A glycine, its backbone unshielded by any side chain, lies in one strand of the site examined here on a DUF2945 domain-containing protein from Paenibacillus. The binder was a nanobody of 114 residues. All structures and binding outcomes described are computational predictions, and none comes from an assay.

Target sequence: MSKFKKGDAVQWTSQGQGRTTTKRGTVHIKVLAMRNPGHFLPEGTKKSHIKFDLRVAEFERFIIAVPRGGKSQIIDYYCPRPSLLQLVEEGDNQ

Starting nanobody: QVQLVESGGGLVQVGGSLRLSCVVSGSISGGYTLGWYRQAPGKRREMVADIFPNGSTNYAGSVKGRFTISRDNAKKTSYLQMNNVKPEDTGVYYCRLLSDRLYWGQGTQVTVSS

Computed backbone of the complex, before any changes:
Amino acid sequence: MSKFKKGDAVQWTSQGQGRTTTKRGTVHIKVLAMRNPGHFLPEGTKKSHIKFDLRVAEFERFIIAVPRGGKSQIIDYYCPRPSLLQLVEEGDNQ
Amino acid sequence: QVQLVESGGGLVQVGGSLRLSCVVSGSISGGYTLGWYRQAPGKRREMVADIFPNGSTNYAGSVKGRFTISRDNAKKTSYLQMNNVKPEDTGVYYCRLLSDRLYWGQGTQVTVSS
Repeated sequence: MSKFKKGDAVQWTSQGQGRTTTKRGTVHIKVLAMRNPGHFLPEGTKKSHIKFDLRVAEFERFIIAVPRGGKSQIIDYYCPRPSLLQLVEEGDNQ
Repeated sequence: QVQLVESGGGLVQVGGSLRLSCVVSGSISGGYTLGWYRQAPGKRREMVADIFPNGSTNYAGSVKGRFTISRDNAKKTSYLQMNNVKPEDTGVYYCRLLSDRLYWGQGTQVTVSS
């Protein structure tokens, strides 16, 4: 059973050089083990918007679509280690 | 506090069309993604479509070419135009908002009849 599915709201946090960065987006697609993730990106995705190496892995992964924010029309695509992904918590919407 | 109110659900014949609306109220800082998700009895809630702050869209394969999501940022509203509906489209349709948190509406029933 895959941990995540298309549309899931996910986030992950990384630390580097004394900084903590949290990114948040939606699962675009699951990439099965040994499949090239470049084949699953939206048609016409620019290389500068791909924020991970396009190499195969021996485990399934998830491509995450992350809007840059503001008025930008750019969607960046990430593929973090699956173990780093957490579902986004629900807000209180009384 | 954030509230999402869906409308436009109901009974629709196979092959017909229906338009759902979701109005967002409350304060949300920054950009947010709006989406439509559905749940049929006995199944998990599944993605139908997302529309990102920049207007880009993402669709489930089962609805691509038949459904269109759009948004009106001035009215804080998202729309789902459902065309050529099929029996498998029957379910409760939920509006979803993703910001720093995830918010759901109460849902609107869509029933596709022959």

Numbering runs sequentially along each chain and follows no antibody scheme. That glycine, the target's Gly7, formed backbone hydrogen bonds with the binder's Tyr37 and Arg96. The binder's CDR2 loop lay against target residues Pro67, Gln73 and Ile75, while CDR3 met Ala9, Arg24 and the acidic tail beyond Val88. Each variant was made from the best design so far, the incumbent, and compared with it.

## Leucine 98

Binding was examined for the Leu98 to Gly variant, and the predicted result was a large loss relative to the incumbent. This CDR3 leucine had packed against the target's Ala9, Arg24 and Val88, whereas the variant could not be placed on the target with confidence. Removing the side chain probably emptied a nonpolar contact and loosened the loop.

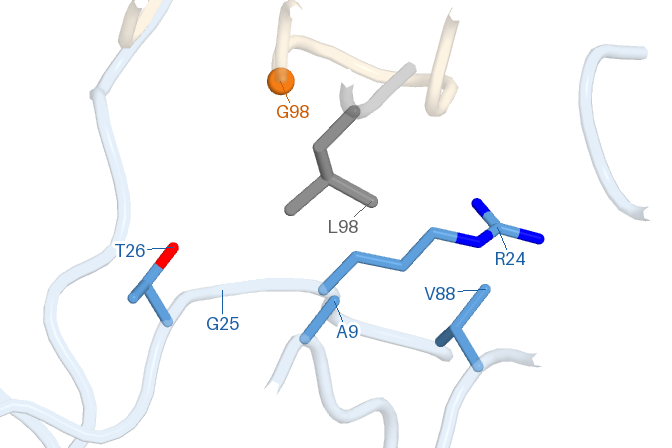
Leu98 to Gly near target Ala9, Arg24 and Val88, with the old side chain gray, the new residue orange and the target's residues blue. Dashes in these pictures mark polar contacts in a single prediction; some don't hold up in repeat predictions, and the text doesn't count them.

## Arginine 101

The Arg101 to Gly form of the binder was predicted to grip the target less tightly. In CDR3, the arginine had lain along the target's Glu89, Glu90 and Gly91; glycine only grazed target Arg24. The binder's Asp100 gained a backbone hydrogen bond to Arg24, but its Leu102 lost one to Glu89. A long, positive side chain appeared to suit the acidic tail.

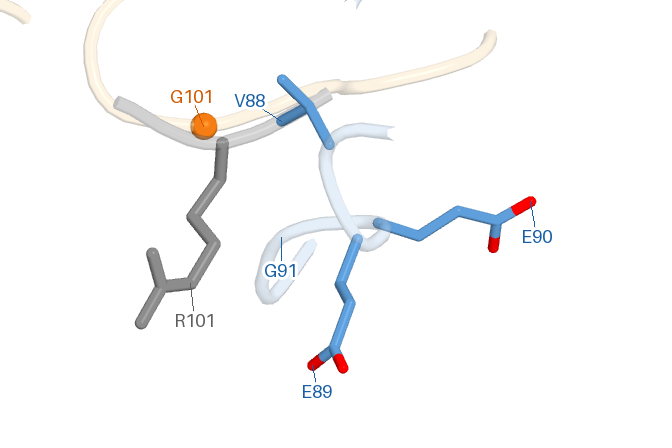
Arg101 to Gly beside target Glu89, Glu90 and Gly91.

## Positions 100 and 101

The variant combining Asp100 to Tyr with Arg101 to Ser was classified by prediction as affinity-reducing. Tyrosine made a backbone hydrogen bond to target Arg24, which aspartate had hardly reached. Serine, however, gave up the arginine's contacts with the tail, and the binder's Leu102 lost its backbone bonds to Glu89 and Gly91. This resembled the glycine variant, although neither substitution could be assigned the loss alone.

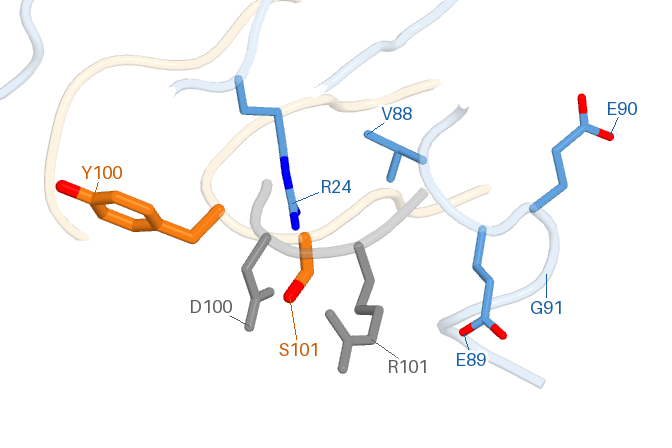
Asp100 to Tyr and Arg101 to Ser, with target Arg24 and Val88 through Gly91.

## Aspartate 50

With Asp50 to Ser in place, the incumbent was expected to remain much the better binder. The CDR2 aspartate had only brushed the target's Gly7 and Thr26, and serine made no persistent contact. Farther away, the binder's Arg101 and Trp104 lost interactions with Glu90. The direct contacts did not explain so large a loss; the aspartate may have supported the binder's own structure.

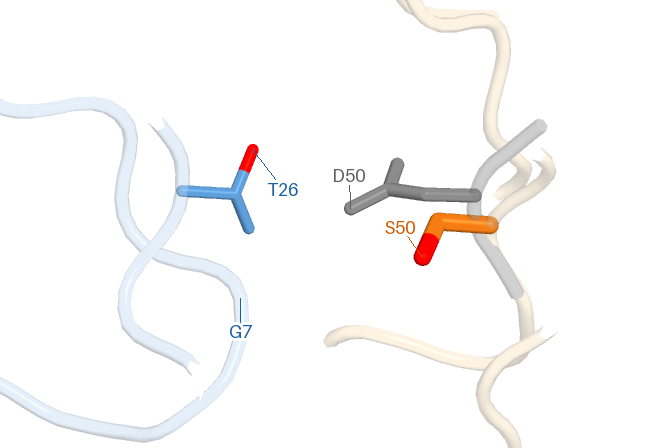
Asp50 to Ser near target Gly7 and Thr26.

## Aspartate 100

For the Asp100 to Arg variant, the computed result was a gain in binding over the incumbent. Aspartate had scarcely met the target's Arg24 and Val88, but arginine packed against Arg24 and bonded to it through the backbone. The binder's Arg101 also acquired a salt bridge with Glu89.

That backbone bond had appeared in losing variants too, so the added packing, or the exchange of negative for positive charge near the acidic tail, was the likelier cause. Arg100 was carried forward.

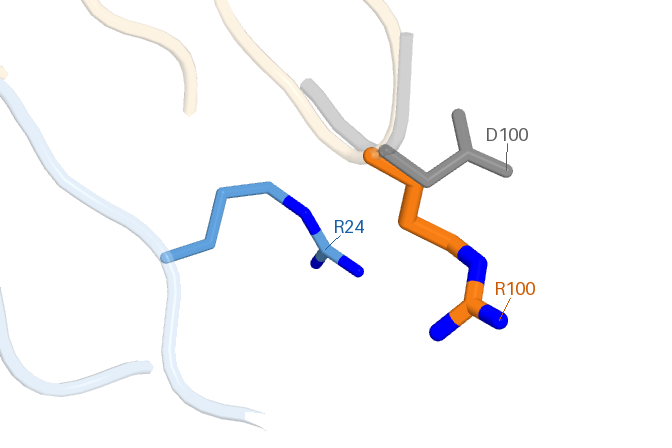
Asp100 to Arg beside target Arg24.

## Leucine 102

The Leu102 to Asp form was predicted to hold the target far less tightly. This CDR3 leucine had rested on the target's Ala9 while its backbone paired with Glu89 and Gly91. With aspartate, no reliable binding mode emerged. A carboxylate was presumably ill suited to a nonpolar contact bordered by glutamates.

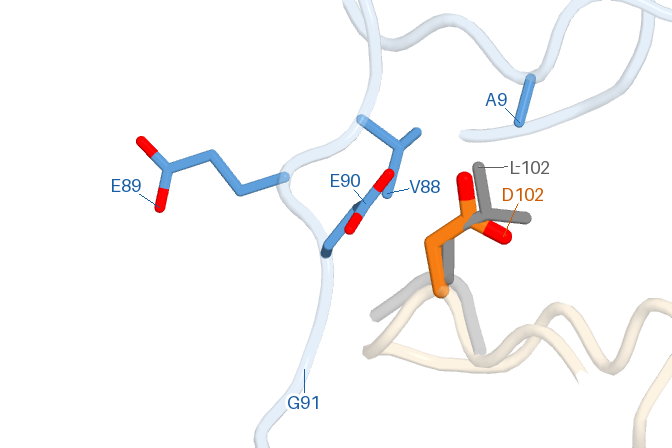
Leu102 to Asp, laid onto the earlier design's pose, with target Ala9 and Val88 through Gly91.

## Position 101 revisited

The Arg101 to Asn variant was classed as strongly affinity-reducing in the prediction. Asparagine, short and neutral, surrendered the salt bridge to target Glu89 and the packing on Glu90 and Gly91, retaining only a faint contact with Arg24. As with glycine and serine, the binder's Leu102 lost its backbone bond to Glu89. New hydrogen bonds from the binder's Gly31 and Arg96 evidently did not compensate.

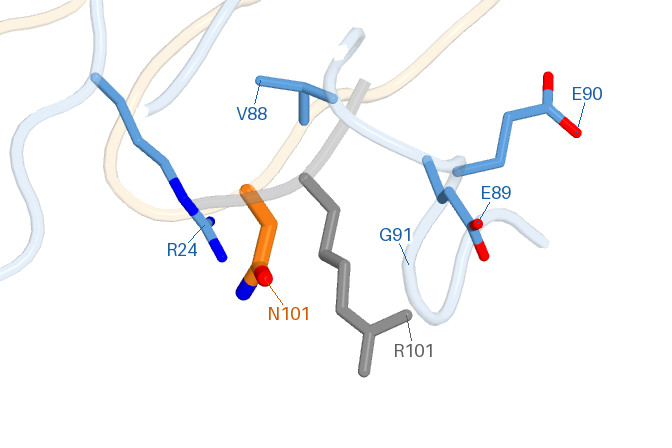
Arg101 to Asn, with target Arg24 and Val88 through Gly91.

## Positions 102 and 103

If Leu102 to Ile and Tyr103 to Asp went ahead, the incumbent was expected to be by far the better binder. The original CDR3 pair had covered the target's Ala9 and Gly91, but the variant had no dependable placement. Isoleucine branches closer to the backbone than leucine, and aspartate brought negative charge toward an acidic segment. Either could have been responsible.

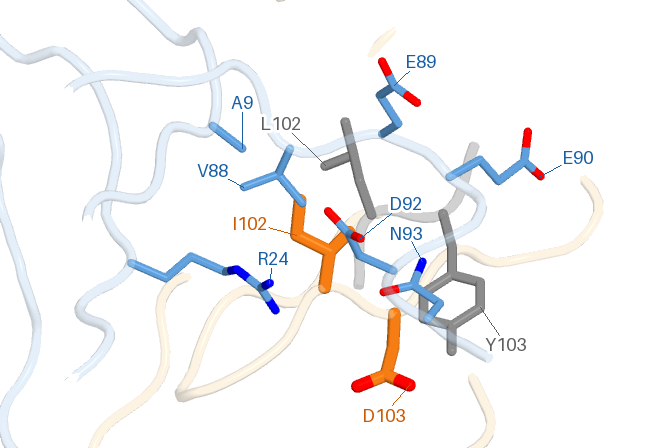
Leu102 to Ile and Tyr103 to Asp, with target Ala9, Glu89, Glu90 and Asp92.

## Positions 53 and 99

Binding was next examined for Pro53 to Ile together with Ser99 to Trp, and the prediction was a gain over the incumbent. In CDR2, proline had packed on target Pro67, whereas isoleucine lay against Gln73. In CDR3, tryptophan touched target Arg24 as lightly as serine had. The binder's Gln3 and Tyr103 gained contacts at the end of the tail, while Phe52 left Pro67 and Asn54 left Ile75.

The benefit could not be traced to either substitution, and both were carried forward.

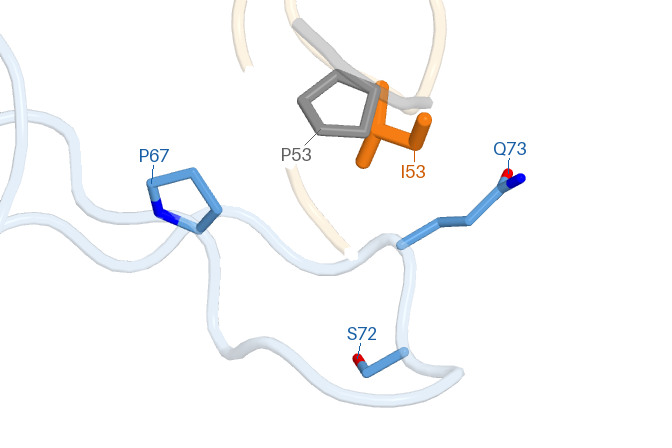
Pro53 to Ile near target Pro67, Ser72 and Gln73.

## Asparagine 58

The Asn58 to Asp form was predicted to grip the target more tightly. This CDR2 asparagine had hydrogen-bonded to the target's Lys6 and His28. Aspartate, nearly identical in shape, kept a bond to His28 and formed a salt bridge with Lys6. The charge pairing apparently outweighed the loss of bonds to the His28 backbone and between the binder's Tyr59 and Lys6. Asp58 joined the incumbent.

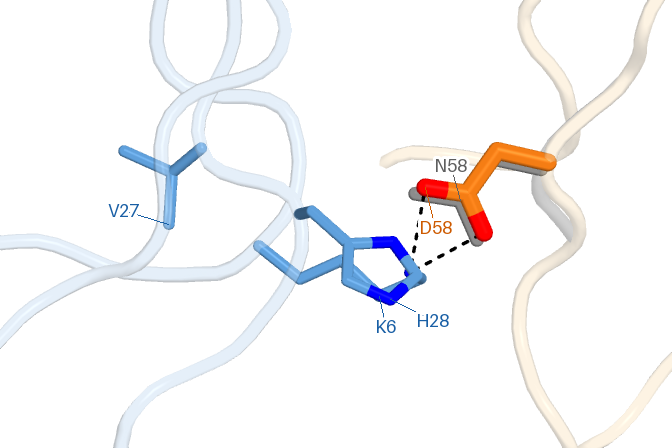
Asn58 to Asp beside target Lys6 and His28.

## Position 58 revisited

Prediction placed the Asp58 to Thr variant in the affinity-reducing class. Threonine lost both the salt bridge to target Lys6 and the hydrogen bond to His28, remaining in only marginal contact with the lysine. The binder's Tyr37 and Leu98 also shed some packing. Together with the asparagine comparison, this suggested that the position benefited from both reach and negative charge.

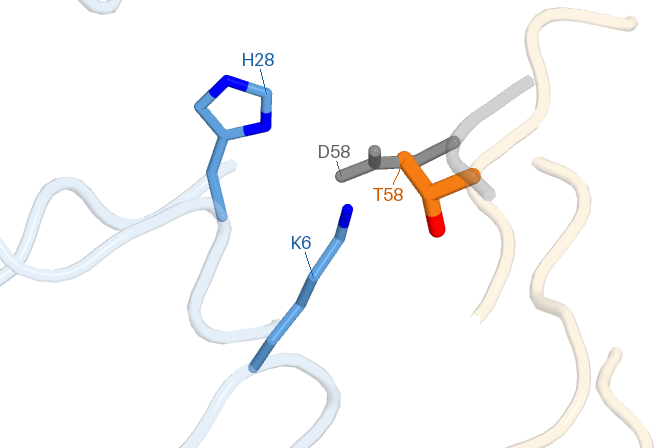
Asp58 to Thr beside target Lys6 and His28.

## Positions 50 and 103

With Asp50 to Ser and Tyr103 to Leu, the incumbent was expected to stay the better binder. Residue 50 skimmed target Thr26 before and after. The tyrosine had packed on the target's Gly91 and Asp92, whereas leucine made only glancing contact with the tail, and the binder's Leu102 lost its backbone bond to Glu89. A flat ring may cover glycine better, but Ser50 had already been unfavorable alone, so the leucine's share remained uncertain.

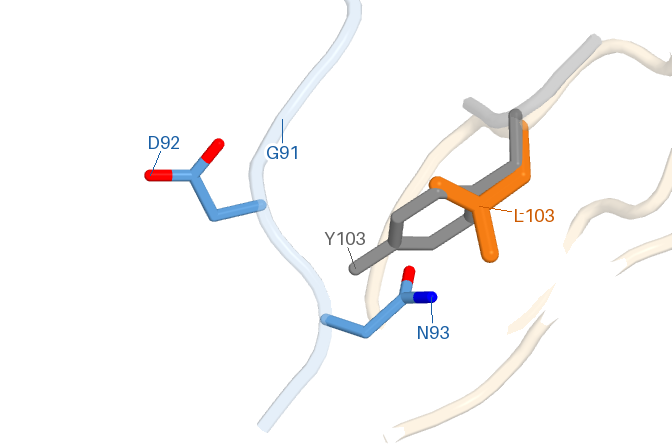
Tyr103 to Leu near target Gly91, Asp92 and Asn93.

## Glycine 31

For the Gly31 to Leu variant, the modelled result was a loss of binding relative to the incumbent. The CDR1 glycine had been at the fringe of the target's Pro67, Gly69 and Gly70, and leucine packed against Pro67 and Gly69. The added contact left the loss unexplained, although the loop may have needed a backbone conformation that glycine adopts more easily.

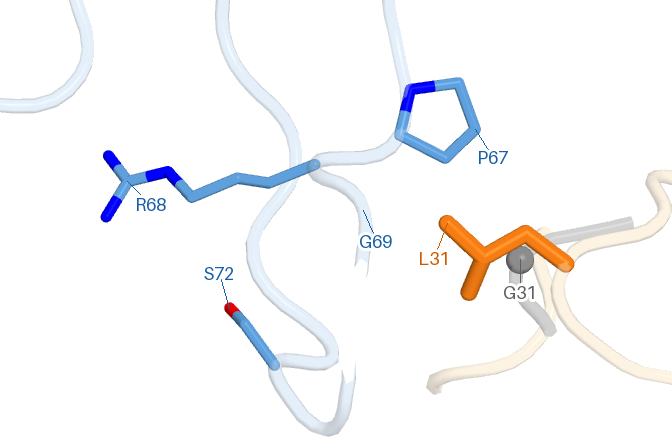
Gly31 to Leu near target Pro67 and Gly69.

## Arginine 96

The Arg96 to Phe form was predicted to bind far less tightly. From the base of CDR3, the arginine had hydrogen-bonded to the backbone of target Gly7. Phenylalanine cannot donate such a bond, and the variant yielded no convincing complex. The exposed backbone probably needed a polar partner, though the rigid ring may also have fitted poorly.

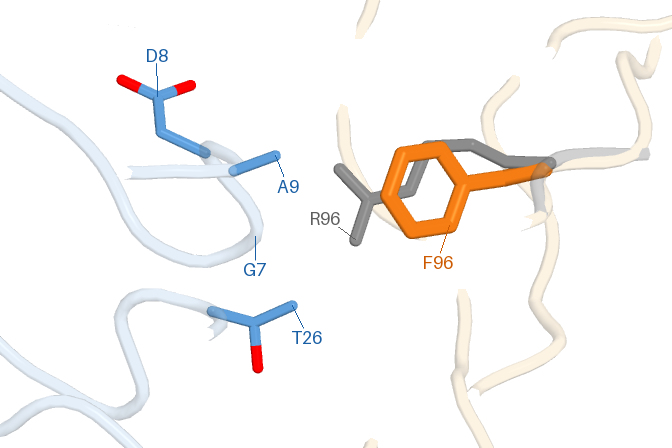
Arg96 to Phe, laid onto the earlier design's pose, with target Gly7, Asp8, Ala9 and Thr26.

## Another side chain at 101

The Arg101 to Lys variant was classified by prediction as affinity-neutral, and the incumbent was retained. By this stage the arginine packed on the target's Glu90 and Gly91 without the earlier salt bridge, and lysine made the same contacts. Set against glycine, serine and asparagine, this implied that length and positive charge mattered more than the guanidinium group itself.

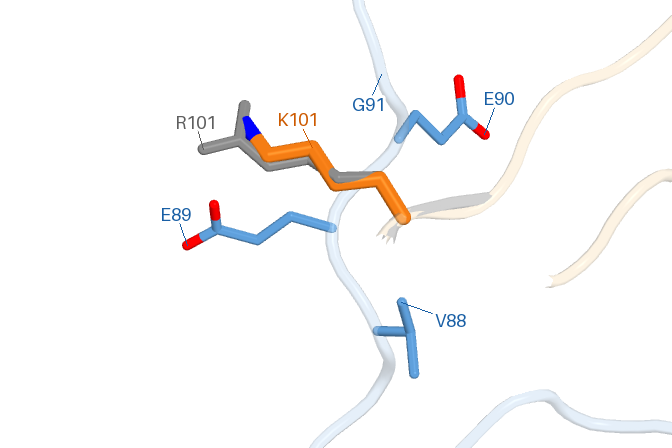
Arg101 to Lys beside target Glu89, Glu90 and Gly91.

## Positions 54 and 102

If Asn54 to Thr and Leu102 to Phe were adopted, the incumbent was expected to be the better binder by a wide margin. The CDR2 asparagine had packed on target Gln73 and bonded to its backbone, while the leucine had sat on Ala9. The variant's position on the target could not be established. Phenylalanine may have crowded the leucine's space, or threonine missed the hydrogen bond; the two effects were not separated.

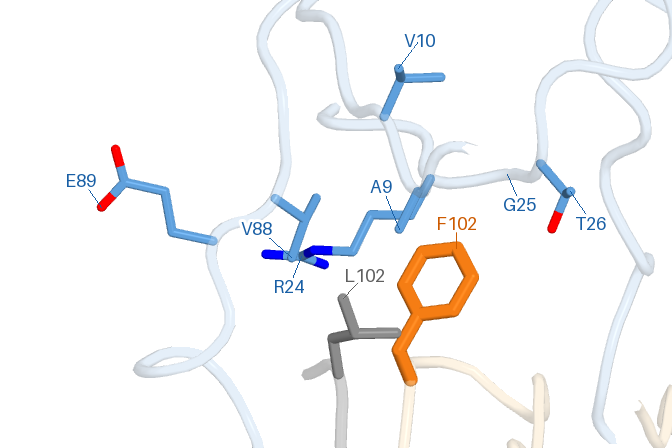
Leu102 to Phe, with target Ala9, Arg24, Val88 and Glu89.

## What the target favored

The best design carried Pro53 to Ile, Asn58 to Asp, Ser99 to Trp and Asp100 to Arg. It was predicted to bind far better than the starting nanobody, with a confidently modelled interface.

Best design: QVQLVESGGGLVQVGGSLRLSCVVSGSISGGYTLGWYRQAPGKRREMVADIFINGSTDYAGSVKGRFTISRDNAKKTSYLQMNNVKPEDTGVYYCRLLWRRLYWGQGTQVTVSS

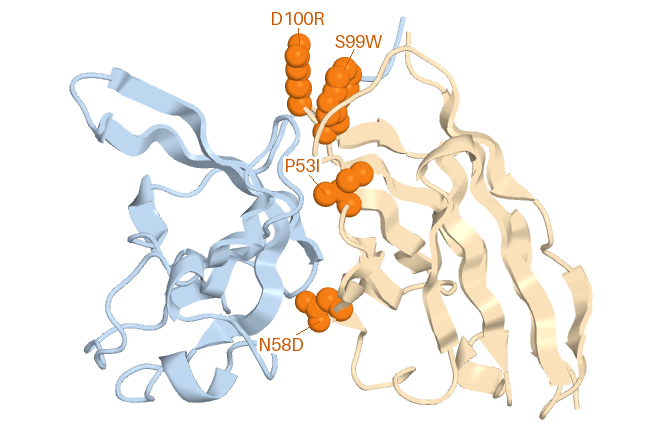
The whole final complex, with the target pale blue, the binder pale orange and the side chains that differ from the start as orange spheres.

The predictions favored a nonpolar center, with binder Leu98 and Leu102 over the target's Ala9 and the Leu102 backbone paired with Glu89 and Gly91. The target's Gly7 was served by hydrogen bonds from Tyr37 and Arg96. Around this center, charge was best matched locally: aspartate at binder position 58 for the target's Lys6 and His28, arginine at 100 beside Arg24, and arginine or lysine at 101 along the acidic tail. The binder's Tyr103 and Trp104 also covered that tail, while Phe52, Ile53 and Asn54 met the patch around Gln73 and Ile75, although their individual contributions were not isolated.

The predictions argued against stripping the side chain from binder position 98, placing short, neutral residues at 101, or putting phenylalanine at 96. Every variant that replaced Leu102 fared much worse, including the one that changed it alone, to an acid. Asp50 and Gly31 were also best left unchanged, despite how little of the target they touched.